Fitting a minibinder to a DUF4258 domain-containing protein

How does one small protein cover a surface that is oily in one place and charged in the next? The target here, a DUF4258 domain-containing protein, presents methionines and aromatic rings alongside a group of arginines. Nonpolar side chains generally benefit from burial, while charges and backbone groups need a partner to replace any water they lose.

Target sequence: MSGKYDNLKIMKFKFPKNDDKYYWTNHVGRKMMFYGLSADRIKRVMRSPQRSENGIAEGTIAVMHPAGSKARPSEVWVMYQAPSKRGKGRKIVITAWRYPGISPVRDEIPIPADILEELKRDGIIK

Starting design, a 78-residue helical minibinder: MSKEAKKELKKLKKLVKKYEKEVKKADPEKFPDLLEQFAFYAEVVKALEKEDSTLEFVKILMKRIKGYKEDYEEGKKE

Predicted structure:
């Protein structure tokens, strides 16, 4: 997300609060504003995914709901870290994005290059 | 905040009110994503204060609001 969209006042107004089920990273908050994704939408994708793939970092899961229309399909993706213990701990919501079209089922999830670079810079991957 | 940005924000808030009335008529089973995206940015626009806005940000929101409305009108033809 470009730095010009990192308005903390607007992000705080729409930013979900952390609780015992979810921890929301600052990175996902910026992506929520950039992609127009509400916390309720992201929670629905995590609770009832149509696709679930290994995330790009150890212990992470990437999940998807279809989006858009038949004429202009797209996808909503969420990557989170699952709780490490049985029923304990929170899902750490790392990032989210929209993919234009229908992504092929492959070894790699369709993560945008800018998100990948931001996660590398933050030490979340590699 | 520039006088130009204040003028554009006023236009944007009026446009959101107008489009919101039209988009609320949409079939939610046919347009669930568009309705959610429009509602997200409409609430951002409603919450914007003159002191918190730049002309650049207001123009970006304007383009997104108009884009979602246009997508809705195109999707109705399906």
């Amino acid at each position: 997300m470009s730095g010009k969209y990192d308005n903390l006042k607007i992000m705080k107004f729409k930013f979900p609060k952390n609780d015992d089920k979810y921890y929301w990273t600052n990175h996902v908050g910026r992506k929520m504003m950039f992609y127009g994704l509400s916390a309720d939408r992201i929670k629905r994708v995590m609770r009832s995914p149509q696709r679930s793939e290994n995330g790009i970092a150890e212990g992470t899961i990437a999940v998807m709901h279809p989006a858009g229309s038949k004429a202009r399909p797209s996808e909503v993706w969420v990557m989170y870290q699952a709780p490490s213990k049985r029923g304990k701990g929170r899902k750490i919501v790392i990032t989210a994005w929209r993919y234009p079209g229908i992504s092929p089922v492959r070894d790699e999830i369709p993560i945008p290059a800018d998100i990948l670079e931001e996660l590398k810079r933050d030490g979340i991957i590699k | 905040m520039s006088k130009e940005a204040k003028k554009e924000l006023k236009k944007l808030k009026k446009l959101v009110k107008k489009y919101e009335k039209e988009v609320k008529k949409a079939d939610p089973e046919k347009f669930p994503d568009l309705l959610e995206q429009f509602a997200f940015y409409a609430e951002v626009v409603k919450a914007l204060e003159k002191e918190d806005s730049t002309l650049e940000f207001v123009k970006i929101l304007m383009k997104r609001i108009k884009g979602y409305k246009e997508d809705y009108e195109e999707g109705k033809k399906e």

Every structure and binding outcome below is computed, and none is measured. Each step makes one mutation in the binder and compares it with the current lead, the best design so far, beginning with the starting design.

1. With Val44→Asp in place, the binder is predicted to underperform the current lead. Val44, on the binder's second helix, rests against target Lys14 and Met33. The aspartate variant cannot be placed reliably on the target, plausibly because a charge is costly to bury beside methionine. Valine stays.

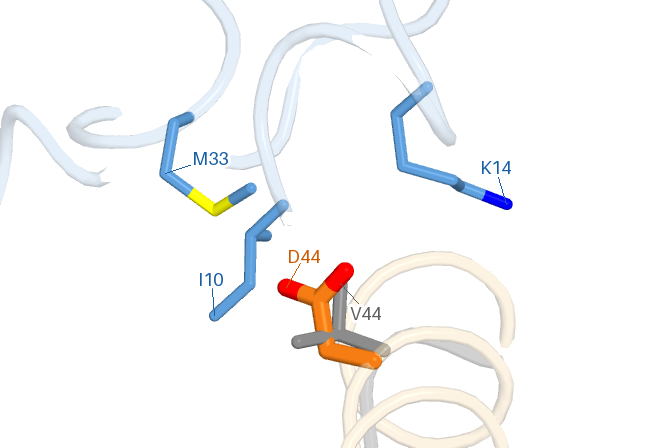
Val44→Asp laid onto the earlier design's pose near target Ile10, Lys14 and Met33, with the old side chain gray, the new one orange and target residues blue. These views use one predicted model apiece and draw its polar contacts as dashes; only those that persist from model to model count as bonds in the text.

2. The Tyr41→Ser variant is expected to leave this binder less able to bind the target. Tyr41, also on the second helix, hydrogen-bonds to the backbone of target Met33, Phe34 and Gly36 and lies against Gly36. Serine keeps a hydroxyl but probably cannot reach those partners, and no dependable binding arrangement emerges.

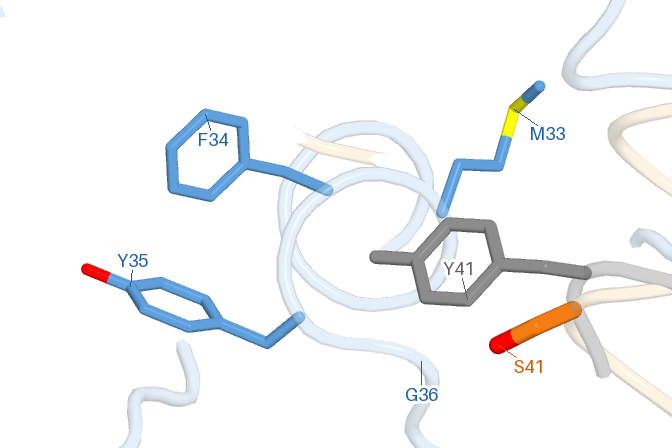
Tyr41→Ser beside target Met33, Phe34, Tyr35 and Gly36.

3. Tyr41→Arg versus the current lead: weaker predicted binding. Arginine is long and can donate hydrogen bonds, yet this variant's position on the target is uncertain. Reach alone seems insufficient, perhaps because a flexible, charged chain is a poor substitute for a rigid ring against target Gly36.

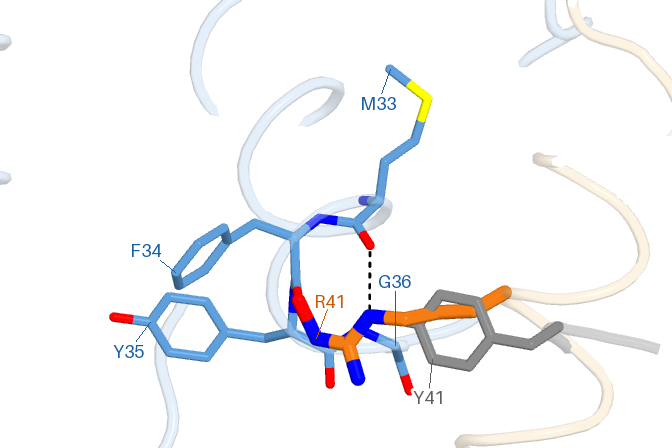
Tyr41→Arg beside target Met33, Phe34, Tyr35 and Gly36.

4. The modelled interface for Glu36→Asn is likely worse than that of the current lead. From the binder's second helix, Glu36 forms salt bridges with target Arg41 and Arg44. Asparagine is shorter and neutral, and the complex becomes ill defined, suggesting that these arginines favor a negative partner.

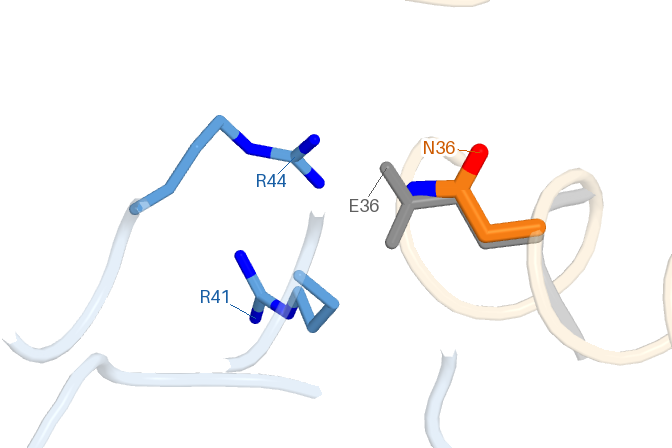
Glu36→Asn laid onto the earlier design's pose, with target Arg41 and Arg44.

5. It would seem that Tyr41→Leu leaves predicted affinity lower. Leucine offers nonpolar bulk, but its side chain cannot hydrogen-bond to the target backbone, and the variant finds no convincing fit. Taken with serine and arginine, this suggests that the position needs tyrosine's ring and hydroxyl together. Tyr41 stays.

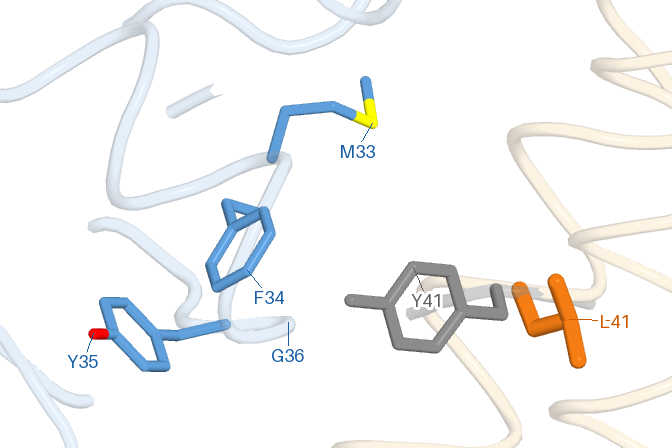
Tyr41→Leu laid onto the earlier design's pose, with target Met33, Phe34, Tyr35 and Gly36.

6. The way I read the prediction, Asp33→Leu is a loss for binding. Asp33, on the binder's second helix, pairs with target Arg41, sits against Ala67 and hydrogen-bonds to the backbone of Gly68. Leucine's side chain can make neither polar contact, which may be why the binder no longer docks with any certainty.

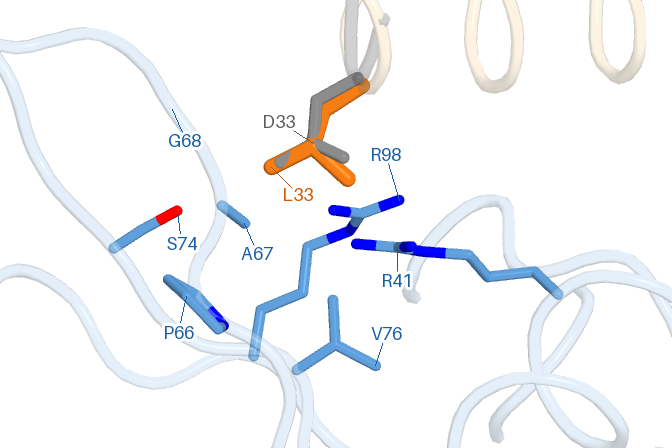
Asp33→Leu laid onto the earlier design's pose, with target residues including Arg41, Ala67, Gly68 and Arg98.

7. With Glu56→Asp in place, the binder appears to match the current lead in predicted binding. Glu56, on the third helix, leans on target Lys4, whereas the shorter aspartate has no consistent partner. The salt bridge from binder Asp52 to target Lys9 also disappears. Neither contact seems decisive in this design, and with nothing gained, Glu56 is retained.

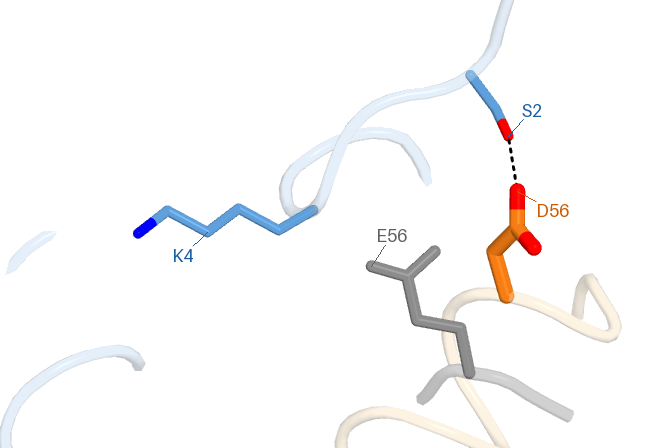
Glu56→Asp near target Ser2 and Lys4.

8. The Glu36→Lys variant is predicted to be less able to bind the target. A positive charge replaces the acid that paired with target Arg41 and Arg44, and no trustworthy complex results. Repulsion is a reasonable suspect, although neutral asparagine also fares worse, so losing the acid may be enough.

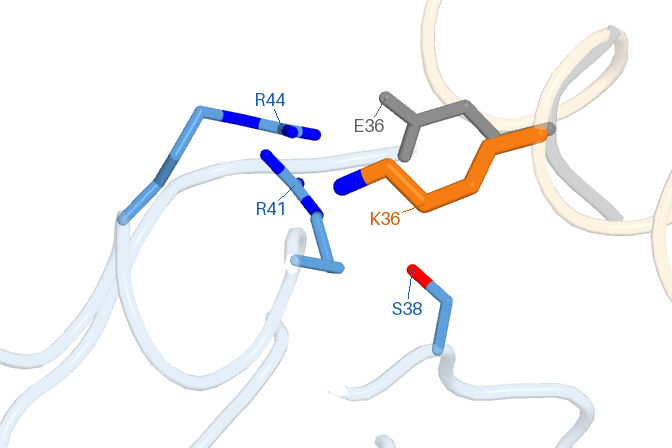
Glu36→Lys laid onto the earlier design's pose, with target Ser38, Arg41 and Arg44.

9. Arg64→Gly versus the current lead: weaker, as computed. Arg64 reaches from the binder's third helix to hydrogen-bond with the backbone of target Phe34. Glycine removes that side chain and may also loosen the helix. The variant's placement is too uncertain to separate these explanations.

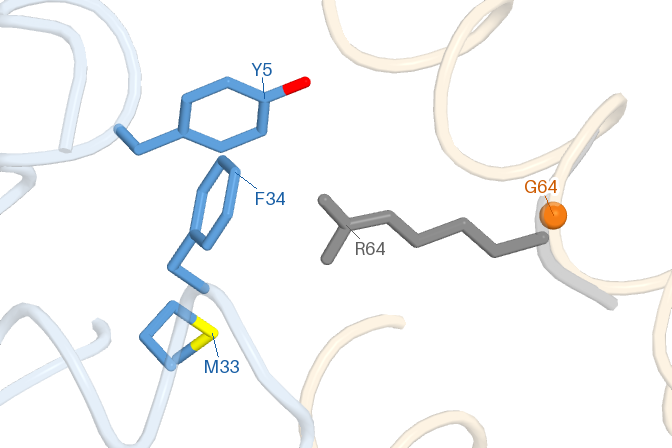
Arg64→Gly laid onto the earlier design's pose, with target Tyr5, Met33 and Phe34.

10. For Asp33→His, the computed interface is likely poorer than the current lead's. Histidine can form hydrogen bonds, but it is bulkier than aspartate and mostly neutral, and the binding geometry is again unresolved. As with leucine, the probable problem is the loss of a compact acid beside target Arg41 and Gly68. The starting design remains the current lead.

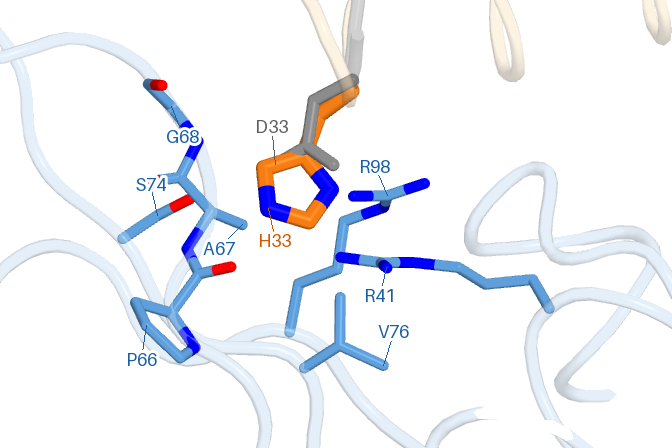
Asp33→His laid onto the earlier design's pose, with target residues including Arg41, Ala67, Gly68 and Arg98.

11. It would seem that Ser53→Val leaves predicted affinity far higher. Neither side chain at this binder loop position makes a lasting contact with the target, but the whole binder shifts. Its Glu36 gains a hydrogen bond to target Ser38 and loses the salt bridge to target Arg41, while its Gln37 meets target Gly36 and bonds to the Tyr35 backbone. Binder Val44 and Leu48 part from target Lys14 and Ile10, respectively. Valine may act by restricting the loop's shape, but the contacts do not explain so large a gain. This variant becomes the current lead.

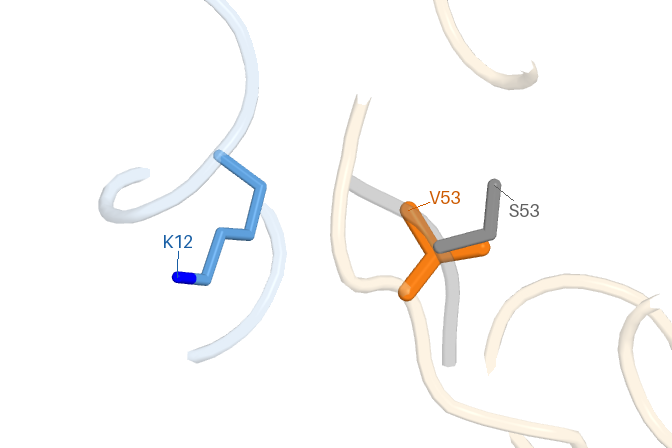
Ser53→Val near target Lys12, with the old binder laid onto the new pose.

12. As I see it, Arg64→Lys is a large loss for predicted binding. In the current lead, Arg64 lies against target Phe34, while lysine hydrogen-bonds to that residue's backbone instead. The binder moves, restoring its Glu36 salt bridge to target Arg41 but giving up the new contacts with target Ser38, Tyr35 and Gly36. A positive charge and a hydrogen bond are apparently not enough, and arginine's flat guanidinium group may suit the aromatic neighbor better. Arg64 stays.

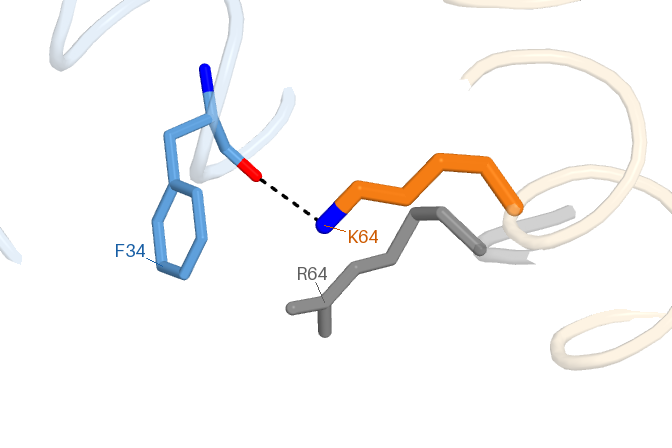
Arg64→Lys beside target Phe34, with the old binder laid onto the new pose.

13. With Ile60→Phe in place, the binder is predicted to outbind the current lead. On the third helix, isoleucine touches target Tyr5, whereas phenylalanine settles against Met33 and Phe34. The binder also shifts, bringing its Asp33 against target Gly68, its Tyr41 against target Met33 and its Glu36 back into a salt bridge with target Arg41. Those three contacts also appear in step 12, so the likelier explanation is that the larger ring covers the nonpolar patch better. Phe60 is carried forward with Val53.

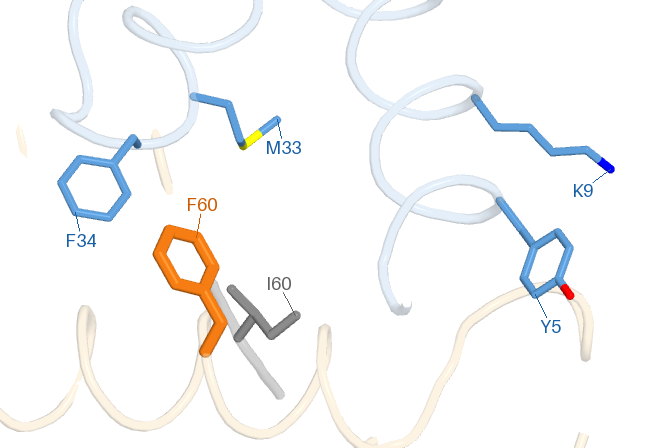
Ile60→Phe among target Tyr5, Lys9, Met33 and Phe34.

14. The Asp52→Ala variant is expected to leave the binder with a weaker hold on the target. Asp52, in a binder loop, forms a salt bridge with target Lys9, while alanine only grazes Ile10. A new hydrogen bond from binder Gln37 to target Arg98 apparently does not compensate. The missing charge pair may matter, but it vanishes without cost in step 7, so an effect on the loop's shape is also possible. Asp52 stays.

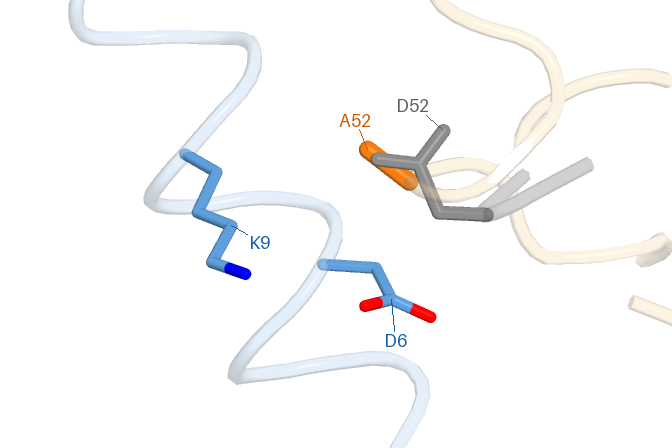
Asp52→Ala near target Asp6 and Lys9.

15. Arg64→Met versus the current lead: far weaker in the prediction. Arg64 here hydrogen-bonds to the backbone of target Phe34. Methionine cannot make that bond and hardly reaches the residue, and binder Asp33 also loses a salt bridge to target Arg98. Since glycine, lysine and methionine all fall short, arginine's combination of length, flat shape and hydrogen bonding seems to be what counts.

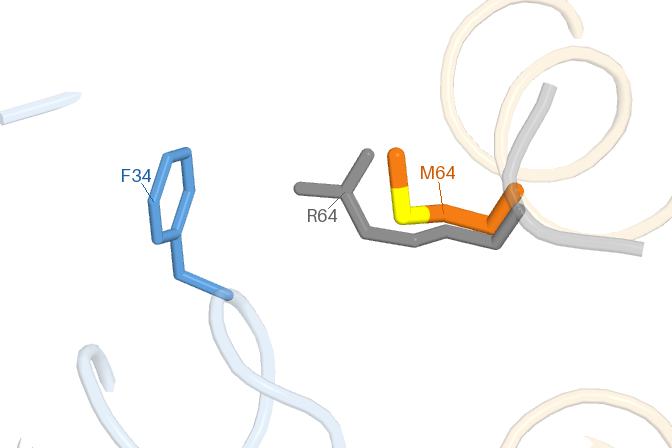
Arg64→Met beside target Phe34.

16. The modelled interface for Gln37→Ile is likely better than that of the current lead. Gln37, on the second helix, only brushes target Tyr35, Gly36 and Arg98. Isoleucine nestles against Arg98, a reminder that arginine offers a packing surface as well as a charge. The binder shifts so that its Pro32 meets target Gly68 and Ser69 and its Phe40 meets target Phe15. Binder Asp33 loses its packing against target Ala67 and Gly68 and its salt bridge to Arg98. The new packing presumably outweighs those losses, and Ile37 joins the current lead.

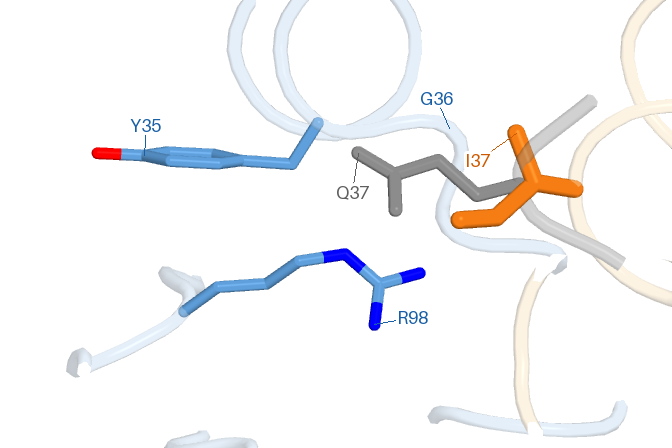
Gln37→Ile near target Tyr35, Gly36 and Arg98.

17. It would seem that Glu29→Lys leaves predicted affinity about where it was. Either side chain in this binder loop just skims target Ser69, so reversing the charge probably has little to disturb. The current lead keeps Glu29.

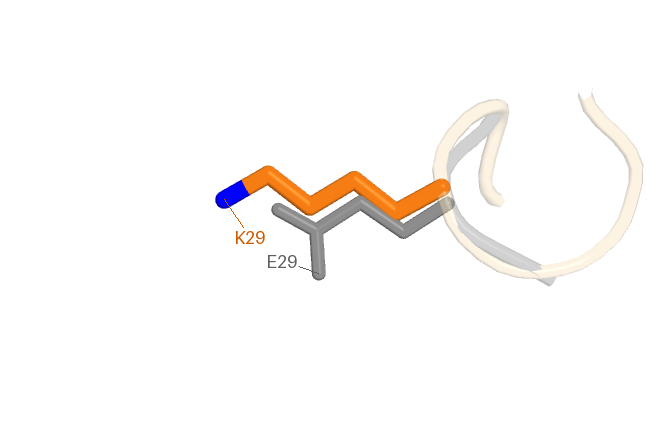
Glu29→Lys, with no target residue close enough to be drawn.

The best design overall carries Gln37→Ile + Ser53→Val + Ile60→Phe. Its predicted binding ranks far above the starting design's, and its interface is modelled with confidence.

Final sequence: MSKEAKKELKKLKKLVKKYEKEVKKADPEKFPDLLEIFAFYAEVVKALEKEDVTLEFVKFLMKRIKGYKEDYEEGKKE

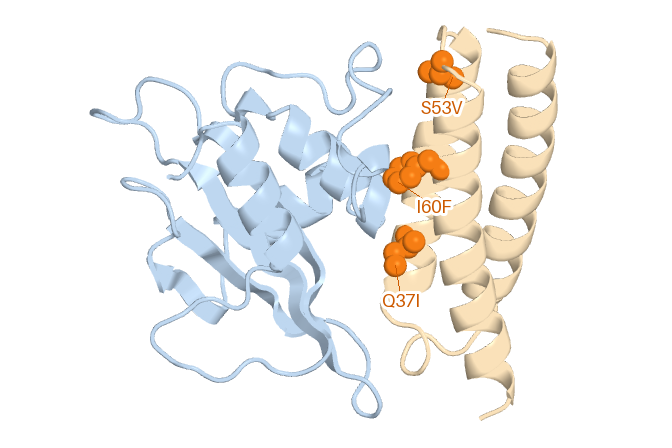
The final complex, with the target pale blue, the binder pale orange and the side chains that differ from the start shown as orange spheres.

What does this target want from a binder? Over its nonpolar patch, the predictions favor aromatic and aliphatic side chains. Binder Phe40 covers target Phe15, Met32, Met33 and the stretch from Gly36 to Ser38. Binder Val44, Phe57, Phe60 and Leu61 also gather around target Met33, with phenylalanine preferred to isoleucine at position 60. Phe40, Phe57 and Leu61 are never varied, so their case rests on contacts alone. For the target backbone around Phe34, the favored partners are binder Tyr41 and Arg64, each of which combines hydrogen bonding with packing.

Facing target Arg41 and Arg44, the predictions favor acids at binder positions 33 and 36, while position 37 does better with isoleucine than glutamine against target Arg98. In the binder's loop, they favor aspartate at 52 and valine at 53, even though the valine has no steady partner on the target.

The changes to avoid in the binder, as predicted, are putting aspartate at nonpolar position 44, removing the acids at 33, 36 or 52, and replacing Tyr41 or Arg64 with side chains that reproduce only part of their chemistry.